Biochemist: The target is an ABM domain-containing protein from Methanobacterium: MVHVLGQLKLESYTKWKTFFDERSATRKESGSKEAHLFRNLDDQNEVMILFEWDNIENARKYMESDNLRKYLQNAGAQIINITYLDEQETTV

The starting binder is a nanobody, numbered sequentially along its chain: QVQLQESGGGLVQAGGSLRLSCVASGRGARLDQTVWFRQAPGKERKFVAAITGRETDYAESVKGRFTISRDNAKNTVHLQMNSLKPEDTAVYYCHSFNKRSKEAYWGKGTQVTVSS

A model of the two together, with the target as the first chain:
Amino acid sequence: MVHVLGQLKLESYTKWKTFFDERSATRKESGSKEAHLFRNLDDQNEVMILFEWDNIENARKYMESDNLRKYLQNAGAQIINITYLDEQETTV
Amino acid sequence: QVQLQESGGGLVQAGGSLRLSCVASGRGARLDQTVWFRQAPGKERKFVAAITGRETDYAESVKGRFTISRDNAKNTVHLQMNSLKPEDTAVYYCHSFNKRSKEAYWGKGTQVTVSS
Repeated sequence: MVHVLGQLKLESYTKWKTFFDERSATRKESGSKEAHLFRNLDDQNEVMILFEWDNIENARKYMESDNLRKYLQNAGAQIINITYLDEQETTV
Repeated sequence: QVQLQESGGGLVQAGGSLRLSCVASGRGARLDQTVWFRQAPGKERKFVAAITGRETDYAESVKGRFTISRDNAKNTVHLQMNSLKPEDTAVYYCHSFNKRSKEAYWGKGTQVTVSS
């Protein structure tokens, strides 16, 4: 289990959200287990998504694919950054 | 099976108005998340307006002139187009995603022509 933090700049959140939700089945089939979507309070057309992925190999295959790049372009999203993370601790 | 049908297109003079409808029919039809696009001859398909839940958004070129709305009782999304300009001439398409069924749909498009 690994985490992936994606940062996106959006043309339109409302447009992008439709395509993000539509892509859910493809993400699940590619190994995504969970996605937590956050919207930047200071720029509502910027989002961060914290994914849980089954393993790093599948996460890289999905996140670095040309298919995803084309899909994001059609959804009006530009990748700011993608970071692959190993969770160290969940605490209060 | 869910089907989308656009209607309300036609020929209109510049400065006029049209109201487009995107109607979903079929078992389990819902228009929770709907996006309007348009495509002029020889051009790329471009974003026009979107509605997701209660949130709406518009392309900059149509803000203040177009209004997207949803009538859940009729499974219909409307695009009210006011102050139309010749550059609004295009085929207008609706795209919808149903979160319950996990299905995406496109309509066939409706022609809007705005004359000078």

Structural biologist: Every structure and change in binding here is predicted, not measured.

Biochemist: Is the nanobody variant p.Gln33Asn/p.Ala50Gly better, worse or the same as the start for binding?

Structural biologist: Better, by prediction, so it becomes the current lead. In CDR1, Asn33 still packs on target Thr18 and hydrogen-bonds to Asp21, though it stops packing against the latter. In CDR2, Ala50 rests on target Thr14 and Lys15, whereas Gly50 only grazes Thr14. Binder Thr52 trades hydrogen bonds for packing, and binder Asp57 gains a hydrogen bond to the target's Tyr13 backbone. Smaller side chains may let the helix settle closer, but this round cannot credit either mutation alone.

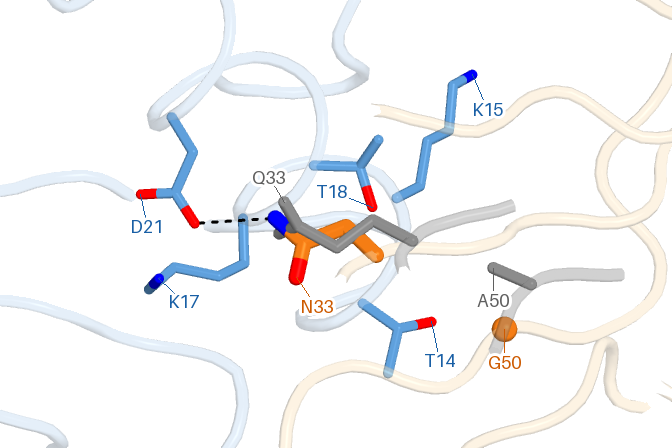
The p.Gln33Asn/p.Ala50Gly sites, with old side chains gray, new ones orange, and target residues including Thr14, Thr18 and Asp21 blue. These views use one predicted model apiece and draw its polar contacts as dashes; a bond that most other predictions lack is treated as absent in the text.

Biochemist: Is p.Glu55Gly a weaker or stronger partner for the target?

Structural biologist: Much weaker, the prediction suggests. Binder Glu55 forms a salt bridge with target Arg39 and lies against Tyr13. Glycine loses both and merely brushes target Thr14. The missing charge probably matters, and glycine may also loosen CDR2.

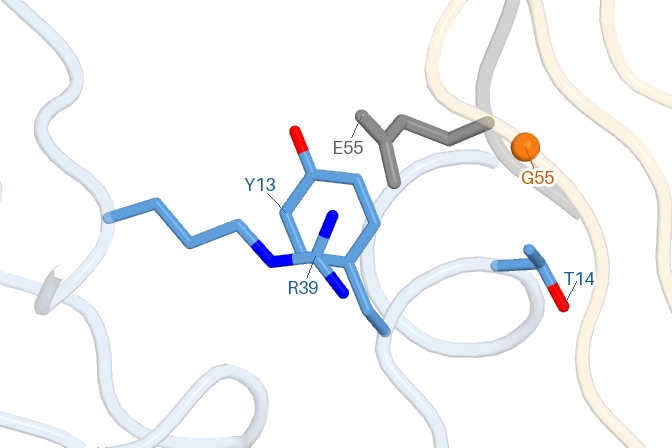
The p.Glu55Gly site with target Tyr13, Thr14 and Arg39.

Biochemist: Briefly: p.Asp57Gln/p.Lys99Tyr and binding?

Structural biologist: Predicted to impair it greatly. In the lead, Asp57 hydrogen-bonds to target Ser12, Thr14 and the backbone of Tyr13 and Thr14, while binder Lys99 sits near the like charge of target Lys17. The variant cannot be placed reliably, so its contacts are unknown. A longer, neutral glutamine might disrupt those bonds, but either mutation could be responsible.

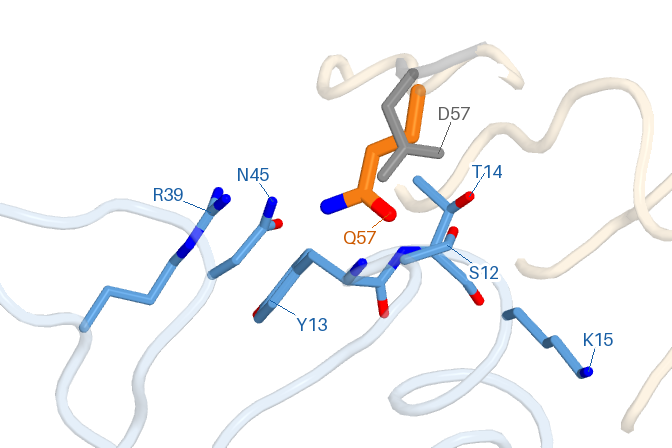
The p.Asp57Gln site, laid onto the earlier design's pose, with target residues including Ser12, Tyr13 and Thr14.

Biochemist: Does p.Thr52Ile bind better than the current lead, worse, or the same?

Structural biologist: Better, as modelled, and it is carried forward. Both side chains at this CDR2 position pack against target Thr14 and Lys17, so the contacts alone don't explain the gain. Isoleucine may better suit the threonine's methyl group and the lysine's hydrocarbon stem.

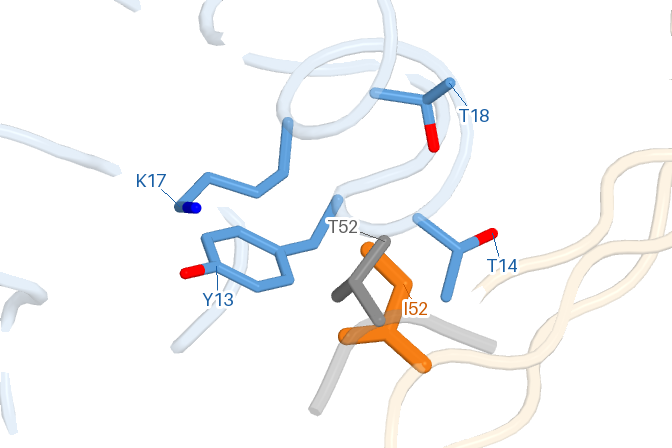
The p.Thr52Ile site with target Tyr13, Thr14, Lys17 and Thr18.

Biochemist: Does p.His95Asp make a weaker or stronger partner?

Structural biologist: A far weaker one, by prediction. His95 in CDR3 leans on target Phe19 and hydrogen-bonds to Glu22. No dependable arrangement emerges with aspartate. It plausibly suffers both from losing the ring and from bringing a negative charge toward that glutamate.

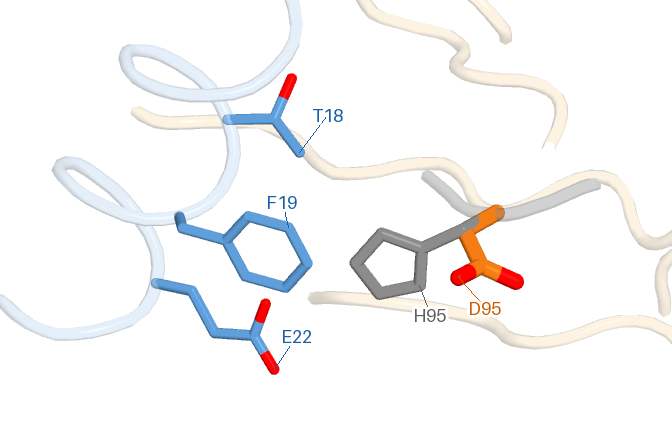
The p.His95Asp variant laid onto the earlier design's pose, with target Thr18, Phe19 and Glu22.

Biochemist: What does p.Asp57Asn/p.Phe97Tyr do to binding?

Structural biologist: It sharply impairs predicted binding. Asparagine removes the charge facing target Ser12 through Thr14, and tyrosine adds a hydroxyl to the CDR3 ring that rests on target Asp21 and Glu22. The resulting complex is too uncertain to read, and this round cannot separate the two effects.

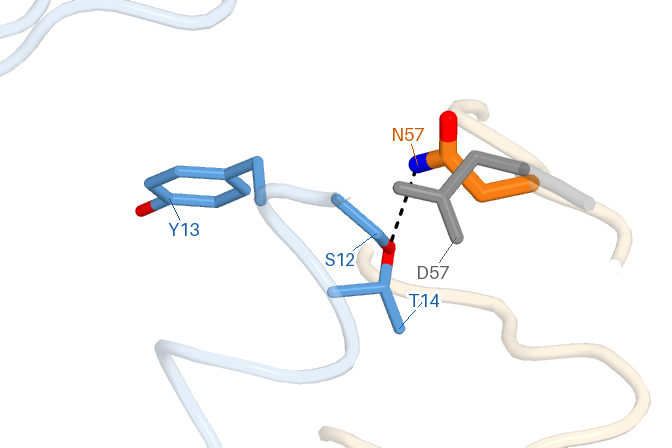
The p.Asp57Asn site with target Ser12, Tyr13 and Thr14.

Biochemist: How does p.Ile52Asp/p.Asp57Gln compare with the current lead?

Structural biologist: Its computed binding is far worse. A charge replaces the hydrophobic group against target Thr14 and Lys17, while the aspartate that bonds to the start of the helix becomes a longer amide. Either could hurt, but there is no trustworthy placement to show how.

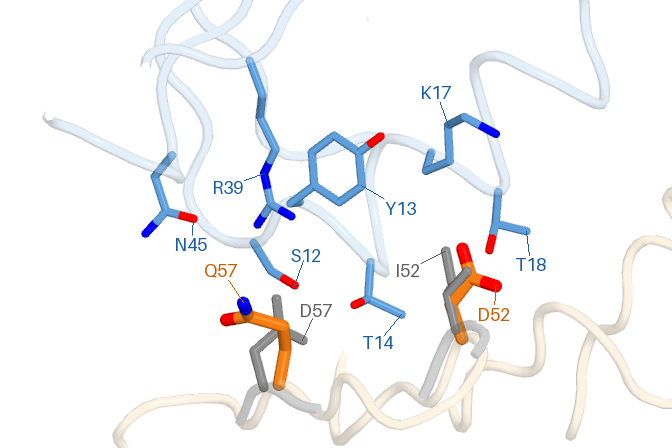
The p.Ile52Asp/p.Asp57Gln sites with target residues including Ser12, Tyr13, Thr14 and Lys17.

Biochemist: Weaker or stronger with p.Ala104Leu?

Structural biologist: Much weaker, the model suggests. Leucine packs on target Glu22 just as alanine does, but its CDR3 neighbors lose packing: Phe97 against target Glu22, and Lys99 against target Asp21. The added bulk seems to nudge the loop out of place.

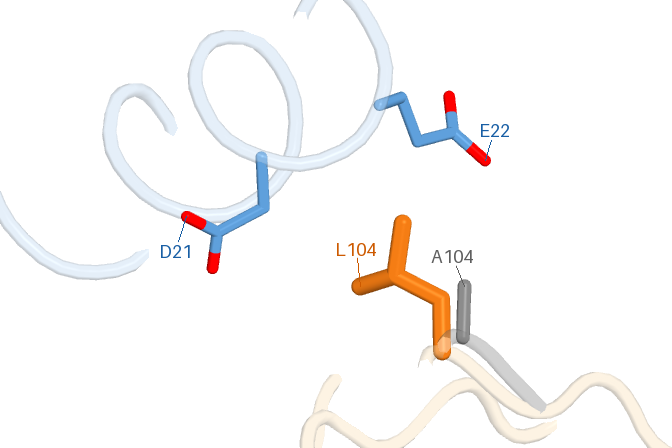
The p.Ala104Leu site with target Asp21 and Glu22, the old binder laid onto the new pose.

Biochemist: Briefly: p.Gly53Pro and binding?

Structural biologist: Predicted to improve it, and this becomes the current lead. Neither residue makes a steady contact with the target, but neighboring Ile52 now also packs on target Tyr13. Proline restricts the backbone where glycine leaves it free, so it may hold CDR2 in a shape that suits this surface.

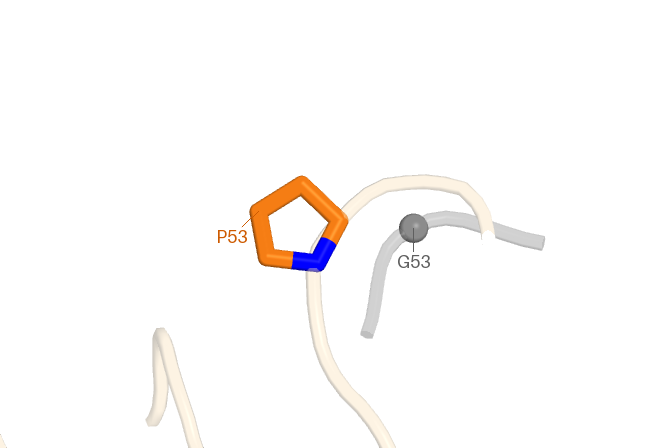
The p.Gly53Pro site, with no target residue close enough to be drawn.

Biochemist: Is p.Asn33Gln/p.Gly50Arg better, worse or the same?

Structural biologist: Far worse for predicted binding, with no clear docking geometry. In the lead, Asn33 meets target Thr18 and Asp21, and Gly50 just skims target Thr14. Glutamine is accommodated at position 33 in the starting design, so I suspect crowding by arginine, although the pair leaves that unproven.

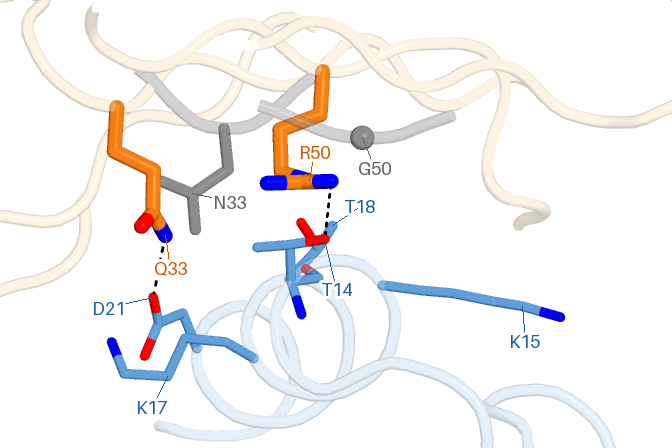
The p.Asn33Gln/p.Gly50Arg sites with target residues including Thr14, Lys15, Thr18 and Asp21.

Biochemist: Is p.Asp57Asn on its own a weaker or stronger partner?

Structural biologist: Much weaker, as computed. Yet asparagine keeps the hydrogen bonds to target Ser12, Thr14 and the nearby backbone, losing only the packing on Ser12, so the contacts hardly explain the drop. Charge may: backbone NH groups exposed at the start of a helix generally favor a carboxylate over a neutral amide.

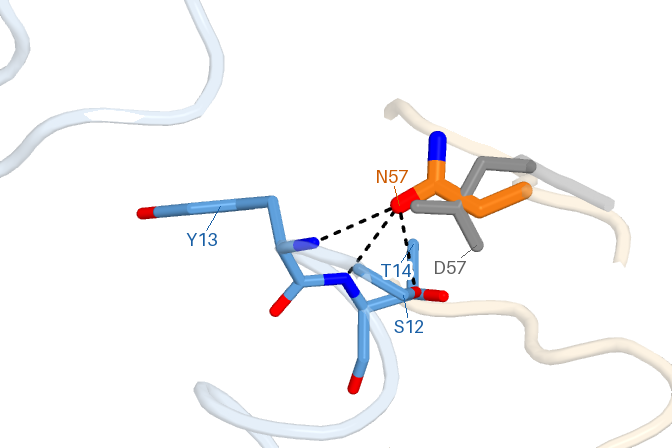
The p.Asp57Asn site beside target Ser12, Tyr13 and Thr14.

Biochemist: And the effect of p.Gly50Ala?

Structural biologist: It impairs predicted binding, though less severely. The restored methyl group packs on target Thr14, but binder Asp57 loses its packing and a hydrogen bond there, along with its bond to the target's Tyr13 backbone. This reversal isolates a benefit of glycine in the current lead, probably that of leaving room for Asp57 to engage.

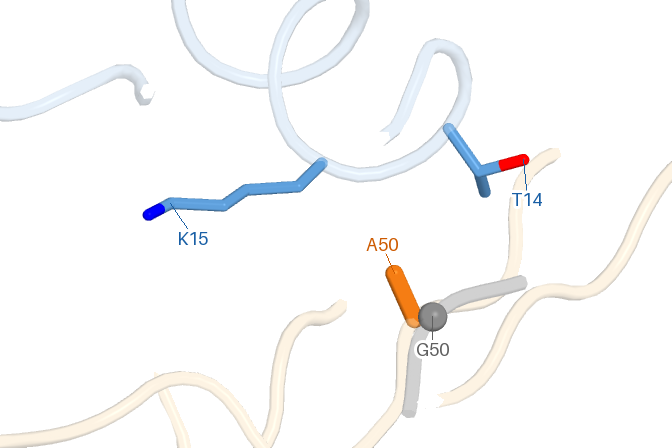
The p.Gly50Ala site with target Thr14 and Lys15.

Biochemist: Does p.Val35Thr come out better, worse or level?

Structural biologist: Far worse in modelled binding. Val35 in CDR1 sits against target Thr18, while threonine makes only glancing contact with Thr18 and Lys15. The two side chains are similar in size, so the cost may come from putting a hydroxyl in a sheltered spot without a good partner.

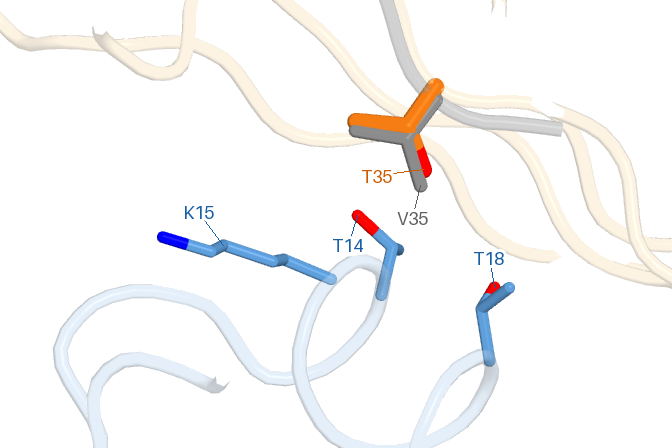
The p.Val35Thr site with target Thr14, Lys15 and Thr18.

Biochemist: Is p.His95Lys weaker or stronger?

Structural biologist: Apparently neither, by prediction, so the lead keeps histidine. Lysine preserves the packing on target Phe19 and turns the hydrogen bond with Glu22 into a salt bridge. Unlike aspartate, both residues can offer a packing surface together with a hydrogen-bond donor, which may be what this position needs.

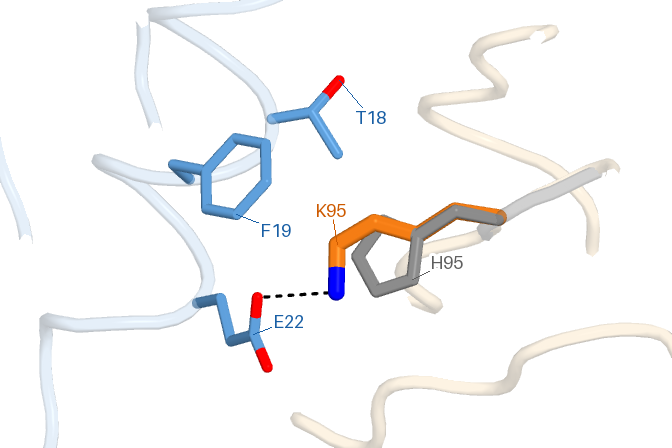
The p.His95Lys site with target Thr18, Phe19 and Glu22.

Biochemist: Briefly: p.Ile52Asn and binding?

Structural biologist: Expected to impair it heavily. Isoleucine packs on target Tyr13, Thr14 and Lys17, whereas asparagine scarcely reaches Tyr13, Thr14 and Arg39. Binder Asn33 and Val35 also lose their hold on target Thr18, suggesting that a polar residue here shifts the wider interface.

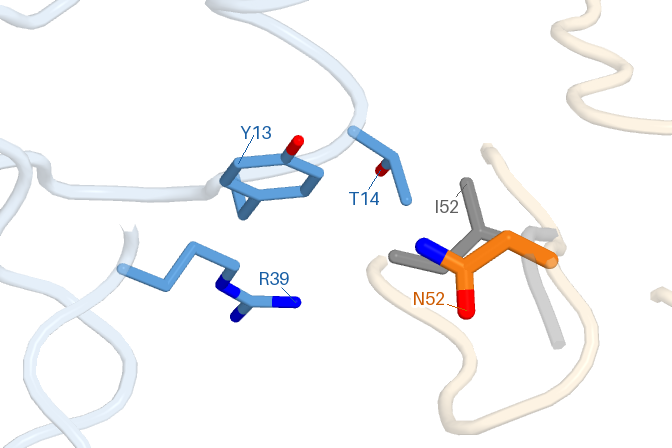
The p.Ile52Asn site with target Tyr13, Thr14 and Arg39, the old binder laid onto the new pose.

Biochemist: Is p.Ile52Pro better than the current lead, worse, or the same?

Structural biologist: Far worse in predicted binding, and the variant finds no convincing position on the target. Proline is nonpolar, but it probably lacks isoleucine's reach toward target Tyr13, Thr14 and Lys17. Directly before binder Pro53, it may also distort the loop.

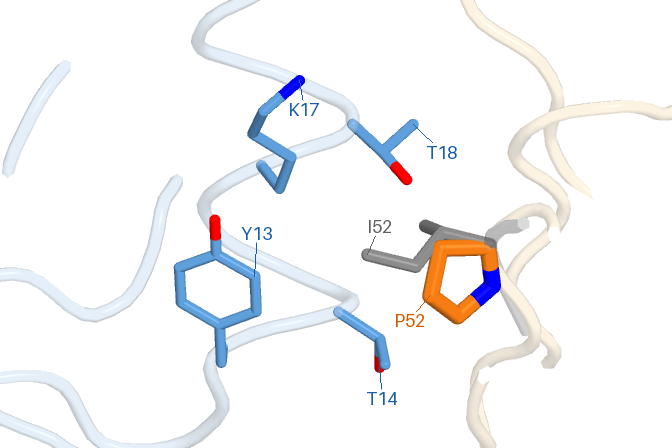
The p.Ile52Pro variant laid onto the earlier design's pose, with target Tyr13, Thr14, Lys17 and Thr18.

Biochemist: Does p.Lys99Thr give a weaker or stronger partner?

Structural biologist: About the same, as computed, and lysine stays. In CDR3, Lys99 forms a salt bridge with target Asp21 but also lies near target Lys17. Threonine only brushes Asp21. Losing an attraction and a repulsion together may roughly cancel out.

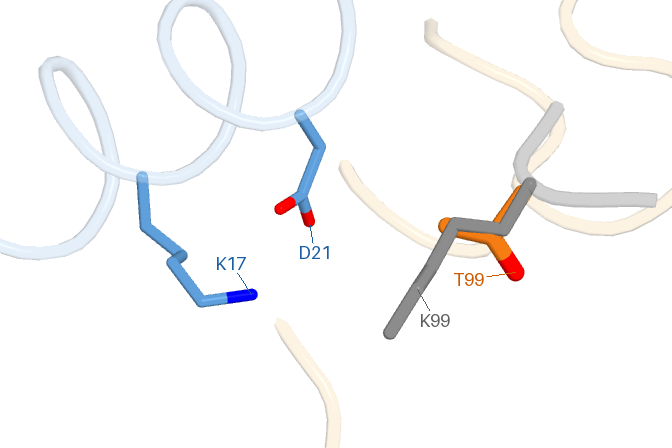
The p.Lys99Thr site with target Lys17 and Asp21.

Biochemist: What does p.Phe97Thr do to binding?

Structural biologist: It is predicted to impair it greatly. The binder's ring spans target Asp21 and Glu22. Threonine keeps the Asp21 contact and hydrogen-bonds to the target's Thr18 backbone, but loses Glu22. Binder Lys102 gains a salt bridge to target Asp21, while binder Asn33, Ile52 and Asp57 all give up contacts. The new polar bonds apparently cannot replace the ring's broad packing.

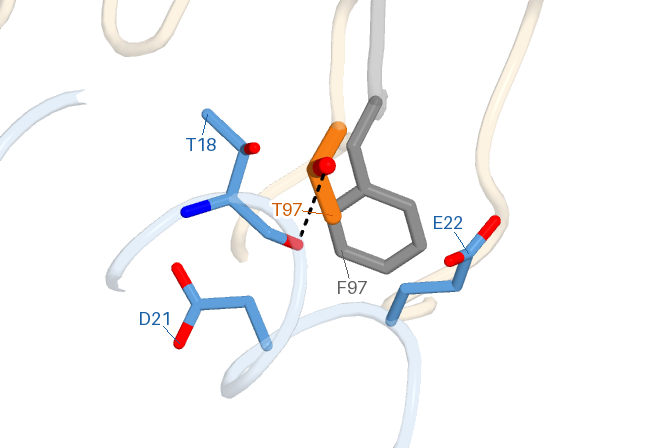
The p.Phe97Thr site with target Thr18, Asp21 and Glu22.

Biochemist: Which design is best overall?

Structural biologist: The one carrying p.Gln33Asn/p.Ala50Gly/p.Thr52Ile/p.Gly53Pro. It is predicted to bind far better than the start, and its interface is modelled with confidence.

Its sequence is: QVQLQESGGGLVQAGGSLRLSCVASGRGARLDNTVWFRQAPGKERKFVAGIIPRETDYAESVKGRFTISRDNAKNTVHLQMNSLKPEDTAVYYCHSFNKRSKEAYWGKGTQVTVSS

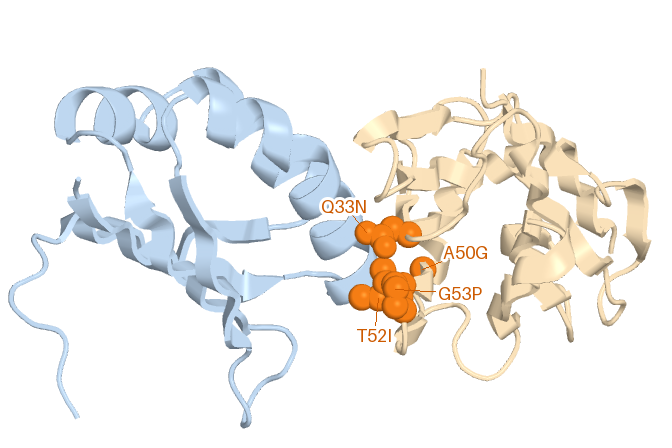
The whole final complex, with the target pale blue, the binder pale orange, and side chains that differ from the start as orange spheres.

Biochemist: So what does this target want from a binder?

Structural biologist: The predictions favor a close fit along target Ser12 to Glu22, a mostly helical stretch. In CDR2, that means Asp57 at the start of the helix, Glu55 paired with target Arg39, and hydrophobic Ile52 against target Tyr13, Thr14 and Lys17. Binder Gly50 and Pro53 appear to help indirectly, through space and loop shape.

Further along, they favor nonpolar Val35 against target Thr18, aromatic Phe97 over target Asp21 and Glu22, a small residue at binder position 104, and histidine or lysine at 95 facing target Phe19 and Glu22. Binder position 99 tolerates threonine. The binder's Asn33 and framework Phe37 and Phe47 also make contacts, though their individual contributions are untested.

The predictions argue against removing the negative charge at binder position 55 or 57, introducing one at 95, adding bulk at 50 or 104, or giving up the hydrophobic packing at 35, 52 or 97.